# Side-chain replacements in a minibinder against an Hsp20/alpha crystallin family protein

The target was an Hsp20/alpha crystallin family protein from Spirosomataceae.

Target sequence: MHHQGRCGHGHPGMGYGHPGKRFGRPFGGGSFRVPVNVLKTDSSYEIFVIAPDRAKDDFKISLKGNELTVSYQAKEEADQNKNWIRTEFKKASFERSFFVDETIDSAAIRAEYQNGILQVTLPIIPGSEQPTQEIFVA

Starting binder: QRLLSEEEIRERFRRFAREIRRLYRENPGISDEELKRRVLEFFRELAKRSPVGLMMVLDPDTAELRMYMYRRRNQ

Folding the sequences together gives this model.
Amino acid sequence: MHHQGRCGHGHPGMGYGHPGKRFGRPFGGGSFRVPVNVLKTDSSYEIFVIAPDRAKDDFKISLKGNELTVSYQAKEEADQNKNWIRTEFKKASFERSFFVDETIDSAAIRAEYQNGILQVTLPIIPGSEQPTQEIFVA
Amino acid sequence: QRLLSEEEIRERFRRFAREIRRLYRENPGISDEELKRRVLEFFRELAKRSPVGLMMVLDPDTAELRMYMYRRRNQ
Repeated sequence: MHHQGRCGHGHPGMGYGHPGKRFGRPFGGGSFRVPVNVLKTDSSYEIFVIAPDRAKDDFKISLKGNELTVSYQAKEEADQNKNWIRTEFKKASFERSFFVDETIDSAAIRAEYQNGILQVTLPIIPGSEQPTQEIFVA
Repeated sequence: QRLLSEEEIRERFRRFAREIRRLYRENPGISDEELKRRVLEFFRELAKRSPVGLMMVLDPDTAELRMYMYRRRNQ
């Protein structure tokens, strides 16, 4: 049984054997992570994904039950023939999962990509939240 | 079933978020789907008992989990 030890003697530490998704820190020395801001308004959550110079059709936004997934799949050949001297960002693939409850009007979720920013709007159903200010004891 | 206070919700979330980060560190081969499944189950249970709207955001590459709470304007 080498499965525990083999998946890289590096299971408890770094090793050459197996580069899992935790291989190296995602934010270690690079800025490959796509910045995301979330704004809460009175009527919606607004998600801003800073992802310049991409084709809007390469973003995927899907909803399954309570999970909204926003992702981008990078094209492998984008920079194959270029000699970058310095790179502080890359157009890497990314994914973020948003878990939303029934106060979100899932049928009205929309997104637009403009000026290098993907904006996803999650409208809150008016009157859908449970009141929290008064709890009556029968 | 009894609704939780907002502070109880924050405390349960903090505990779960720490547990998820620990699970991720200790199991580098864990799939994105397994992480998402665990978060979804926790989210559903917490949202049932929440007096306010909840949203959670997971970055599956780091297991960073955040939660946002909100109320209607009239509350």

All structures and effects on binding were computed, and none has been tested experimentally.

## The binder's second helix and its neighbours

Y24K + K36R + V52Y + R71P was predicted to bind about as well as the starting design, which remained the parent. In helix 2, Arg36 preserved the lysine's salt bridges to target Glu67 and Glu95 and also reached Ser97, suggesting that either cation suited this acidic patch. Binder position 24 lost its contact with target Lys21, while the two loop replacements lay at the margins.

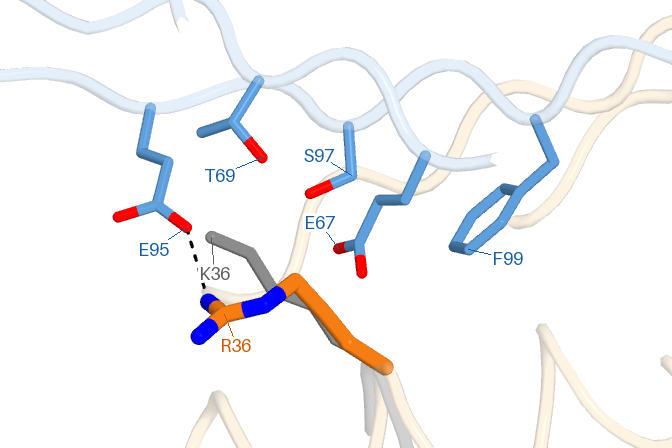
K36R near target Glu67, Glu95 and Ser97, with the old side chain gray, the new one orange and target residues blue. Throughout, dashed lines are the polar contacts of just the one model drawn; the description keeps to bonds found in a majority of the models.

Following A47V + Y70L, the binder was predicted to bind more strongly, and this mutant became the parent. Val47 in helix 2 rested against target Asp101, which alanine had only grazed. In strand 2, Leu70 retained only target Tyr45 from the tyrosine's broad contacts, losing a hydrogen bond to Thr103. The gain may have come from valine or the accompanying repositioning of the binder.

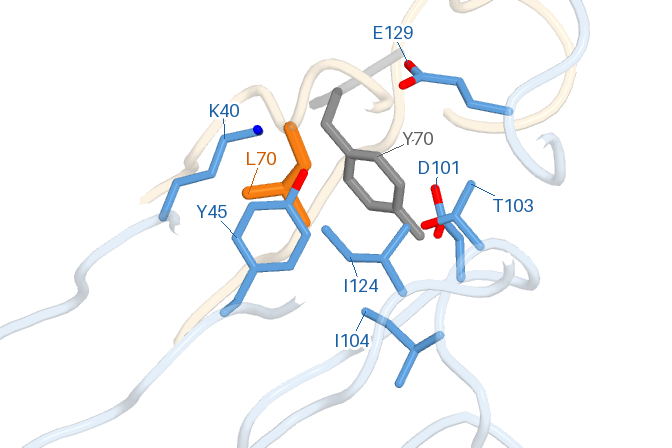
Y70L beside target Lys40, Tyr45, Thr103 and Ile124.

The L40W + M55V mutant was likely to bind far less avidly than the parent. In strand 1, Met55 had reached target Val38 and Val100, whereas the shorter valine only brushed Phe98 and Phe99. Bulky Trp40 added contact with target Asn66, but binder Arg44 lost its hydrogen bond to that residue.

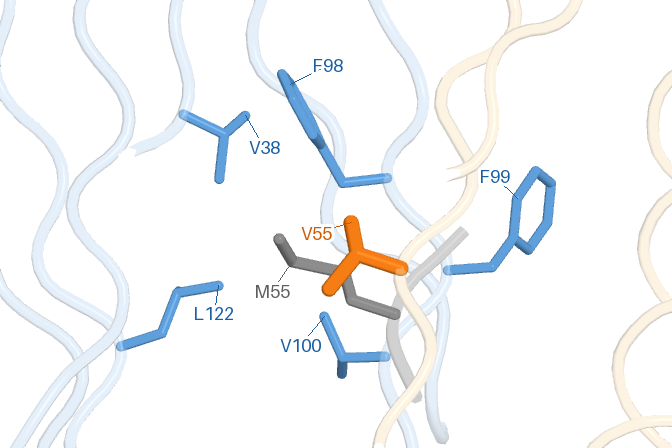
M55V among target Val38, Phe98, Phe99 and Val100.

With L3A + V39I, predicted binding weakened. Binder position 3 lay off the interface, and Ile39 met target Phe99 as valine had. The binder moved, however, and its Asp59 lost a salt bridge to target Arg96, which new contacts elsewhere apparently did not offset.

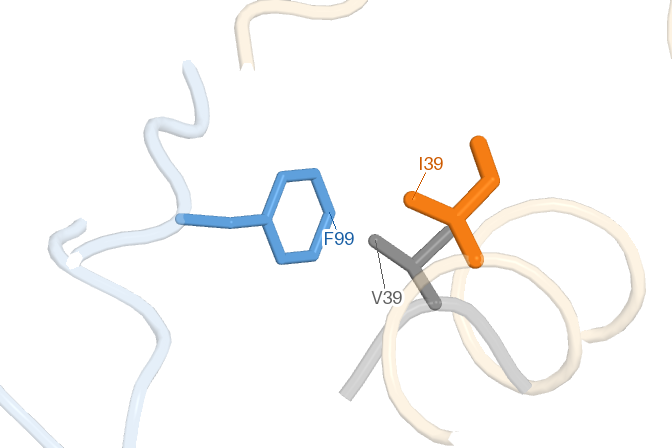
V39I against target Phe99.

D32P + E64Q produced no appreciable predicted change, and the parent was retained. Neither residue at binder position 32 engaged the target consistently. Neutral Gln64 gave up a salt bridge to target Arg33, suggesting that this strand 2 charge was dispensable.

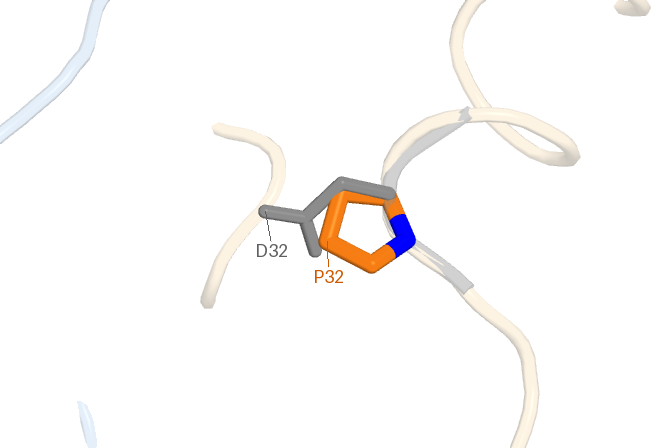
D32P, with the old binder overlaid on the new pose and no target residue near enough to draw.

Following L3H + V47L + L54K, predicted binding was far weaker, and the binder could not be placed reliably. In the parent, the Val47 side chain and Leu54 backbone both met target Asp101. Longer side chains may have disturbed that junction, although no contacts were available to confirm this.

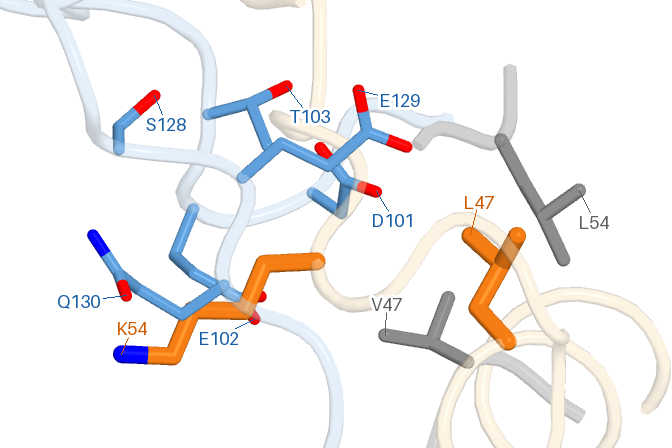
L54K and V47L, overlaid on the parent's pose near target Asp101, Glu102 and Thr103.

## The surface around target Tyr45 and Phe99

The G29E + P51E + L70H mutant was likely to bind far more avidly and became the parent. Where Leu70 had touched only target Tyr45, histidine also contacted Lys40 and Ile124 and hydrogen-bonded to Tyr45 and Thr103. A compact, polar ring plausibly suited this mixed surface. Neither loop glutamate made a persistent contact, although their contribution was not isolated.

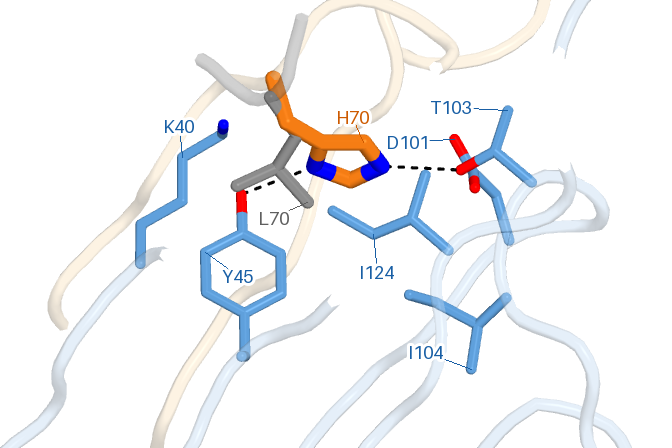
L70H among target Lys40, Tyr45, Thr103 and Ile124.

With D32S + M55L + M56F + V57A, predicted binding strengthened, and this mutant was carried forward. Ser32 removed a negative charge near target Glu95, probably easing repulsion. Along strand 1, the partners stayed the same: target Tyr45 and Leu122 for Leu55, Phe99 for Phe56, and Phe98 for Ala57. No single replacement could be credited.

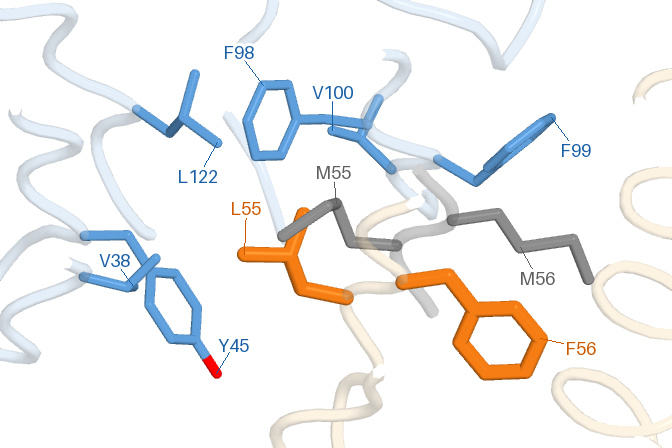
M55L and M56F beside target Tyr45, Phe99 and Leu122.

Y24L + L55Y was a large predicted regression from the parent. Binder position 24 was by then outside the interface. Tyr55 added target Ile47 and Phe98 to the leucine's partners, but its bulky, polar-tipped ring may have fitted this hydrophobic site poorly. The binder's tail also lost contact with target Pro126.

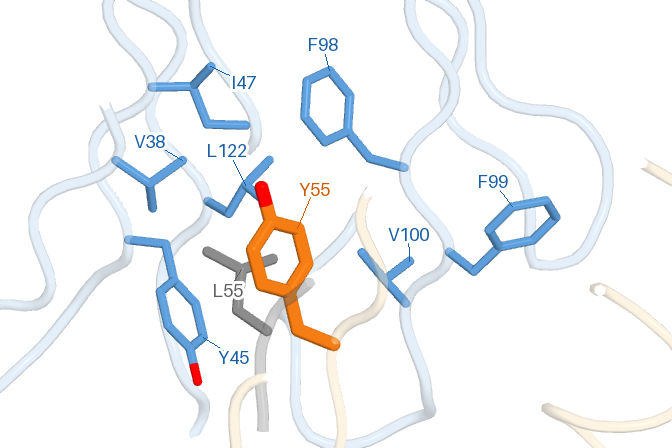
L55Y among target Tyr45, Ile47, Phe98 and Leu122.

Following V39K + R44Y + M69R + H70F, the binder was expected to bind far more weakly. Charged Lys39 abandoned the valine's nonpolar contact with target Phe99, and Phe70 could not form the histidine's hydrogen bonds. Tyr44 still bonded to target Asn66, while Arg69 lost only marginal contacts. The changes at 39 and 70 therefore seemed the likelier causes.

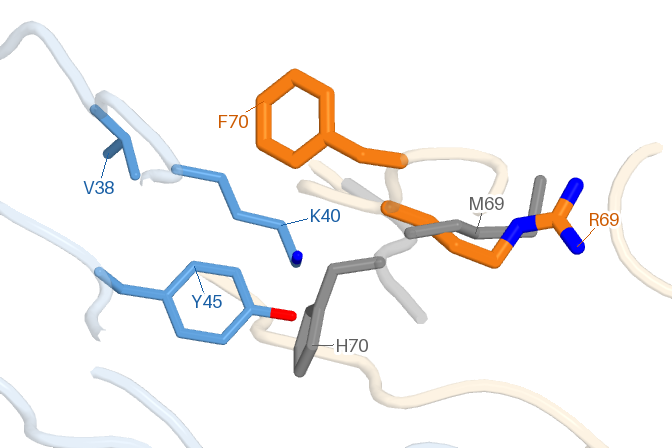
H70F and M69R near target Val38, Lys40 and Tyr45, with the old binder overlaid on the new pose.

## The binder's strands and adjoining loop

The L54D + R72Q + R73W mutant was likely to bind far less avidly, and yielded no dependable complex. Asp54 would have brought a like charge near target Asp101. The two loop replacements also removed arginines that had contacted target Thr103, Ser43 and the stretch from Ile124 to Gly127. Either change could have contributed.

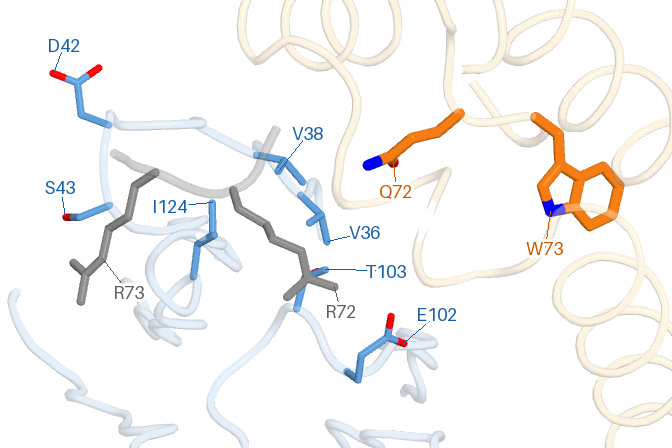
R73W and R72Q, overlaid on the parent's pose near target Ser43, Thr103 and Ile124.

With V39P + L55M + L58F + H70W, predicted binding weakened sharply. Trp70 stayed against target Lys40 and Tyr45 but lacked both of the histidine's hydrogen bonds. Pro39 and Phe58 still touched target Phe99, although proline may have strained helix 2. Methionine had served at binder position 55 in earlier parents, making it a less likely cause.

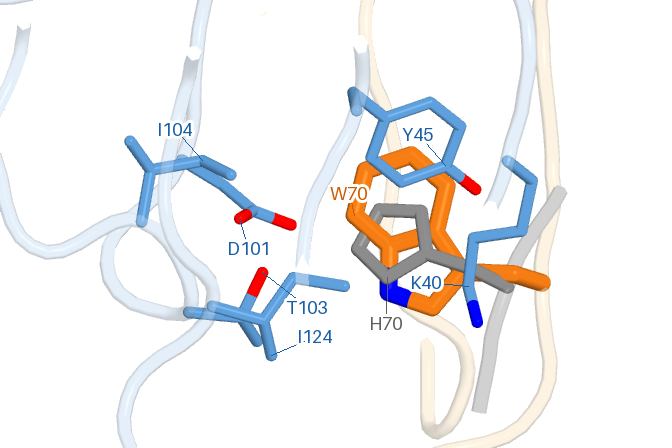
H70W beside target Lys40, Tyr45 and Thr103.

G53I + L54F + F56Y was a large predicted regression, with no trustworthy binding geometry. All three enlarged strand 1, where the parent's Leu54 and Phe56 made backbone hydrogen bonds to target Asp101 and Phe99. Added bulk or the loss of glycine's flexibility may have hindered that pairing.

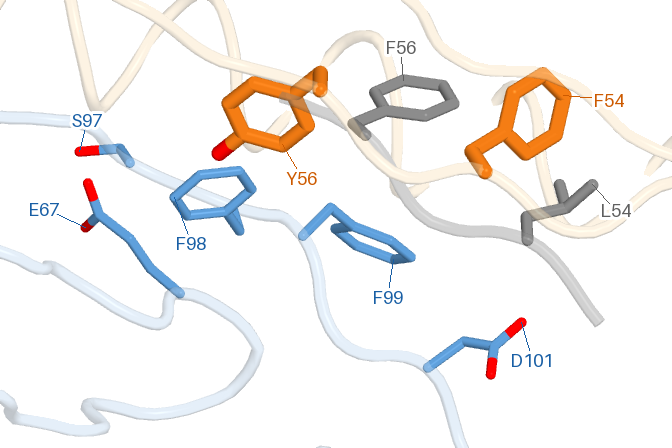
F56Y and L54F near target Phe98, Phe99 and Asp101.

## Charged contacts and the binder's tail

Following K36H + T62W, the binder was predicted to bind more weakly. Shorter and largely neutral, His36 offered a hydrogen bond to target Glu67 in place of the lysine's salt bridges to Glu67 and Glu95, probably a poor exchange. In the loop, Trp62 touched target Arg33 as threonine had.

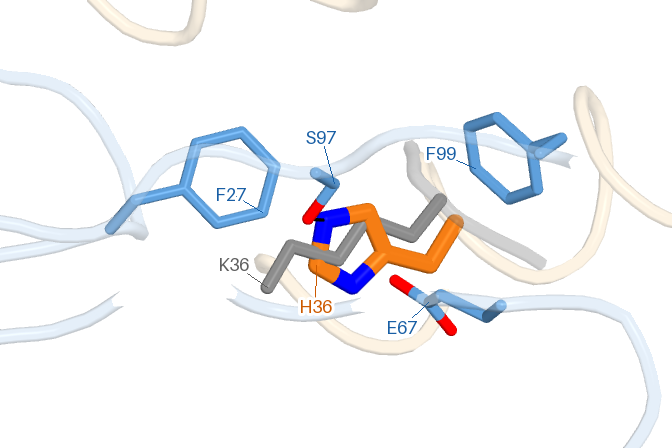
K36H near target Glu67 and Ser97, with the old binder overlaid on the new pose.

The D59F + Q75K mutant was likely to bind far less avidly, and its position on the target was unresolved. Phenylalanine removed the strand 1 carboxylate that had bridged target Arg33 and Arg96. This seemed more consequential than replacing terminal Gln75, which had merely leaned on target Pro126, but the two were not separated.

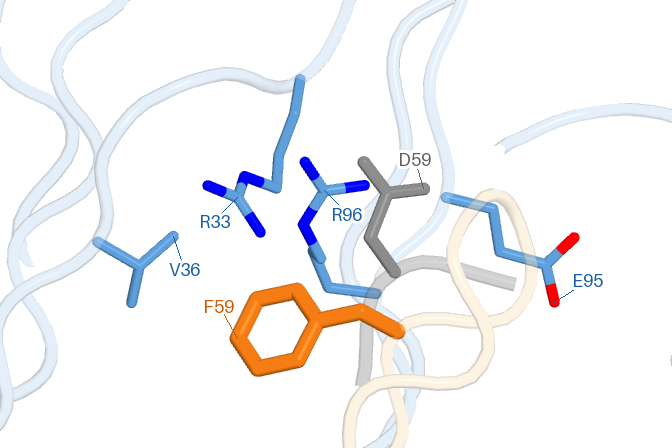
D59F near target Arg33 and Arg96.

With F56M + R73A, predicted binding was essentially unchanged, and the parent was kept. Met56 preserved both backbone pairing and side-chain contact with target Phe99. Ala73 retained the backbone bond to target Gly127 and gained one to Ile125, suggesting that the main chain mattered more here than the arginine.

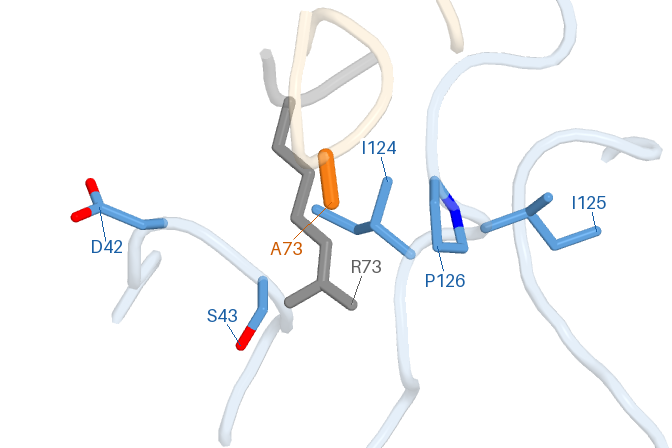
R73A beside target Ser43, Ile124, Ile125 and Pro126.

## The resulting interface

The best design carried G29E + D32S + A47V + P51E + M55L + M56F + V57A + Y70H. It was predicted to bind far more strongly than the starting design, through a confidently modelled interface.

Final binder: QRLLSEEEIRERFRRFAREIRRLYRENPEISSEELKRRVLEFFRELVKRSEVGLLFALDPDTAELRMYMHRRRNQ

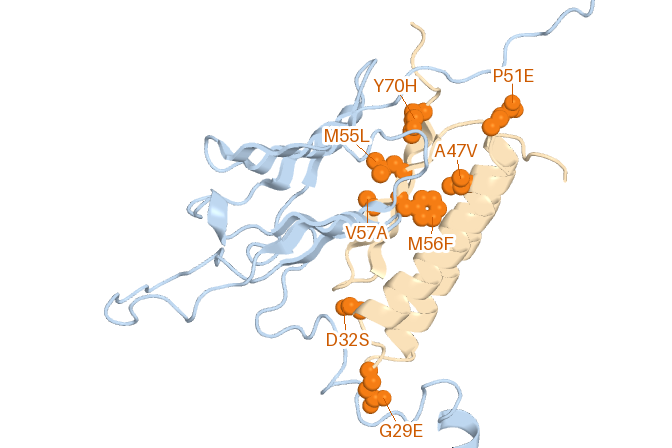
The final complex, with the target pale blue, the binder pale orange and side chains differing from the start as orange spheres.

The predictions favored a binder whose strand 1 paired with target Ser97 and Phe99 through the backbones of residues 58 and 56. Hydrophobic binder side chains at 39, 40, 43, 56 and 58 surrounded Phe99, with Val47 and the Leu54 backbone meeting target Asp101. Binder position 55 appeared to need leucine or methionine facing target Tyr45 and Leu122, and position 70 fared best as histidine, bonded to Tyr45 and Thr103.

They also favored complementary charges: lysine or arginine at binder position 36 for target Glu67 and Glu95, and aspartate at 59 for target Arg33 and Arg96. Features to avoid, all inferred from combined replacements, were loss of those charges, valine or tyrosine at 55, phenylalanine or tryptophan at 70, substitution of Val39, and added bulk or charge around Leu54.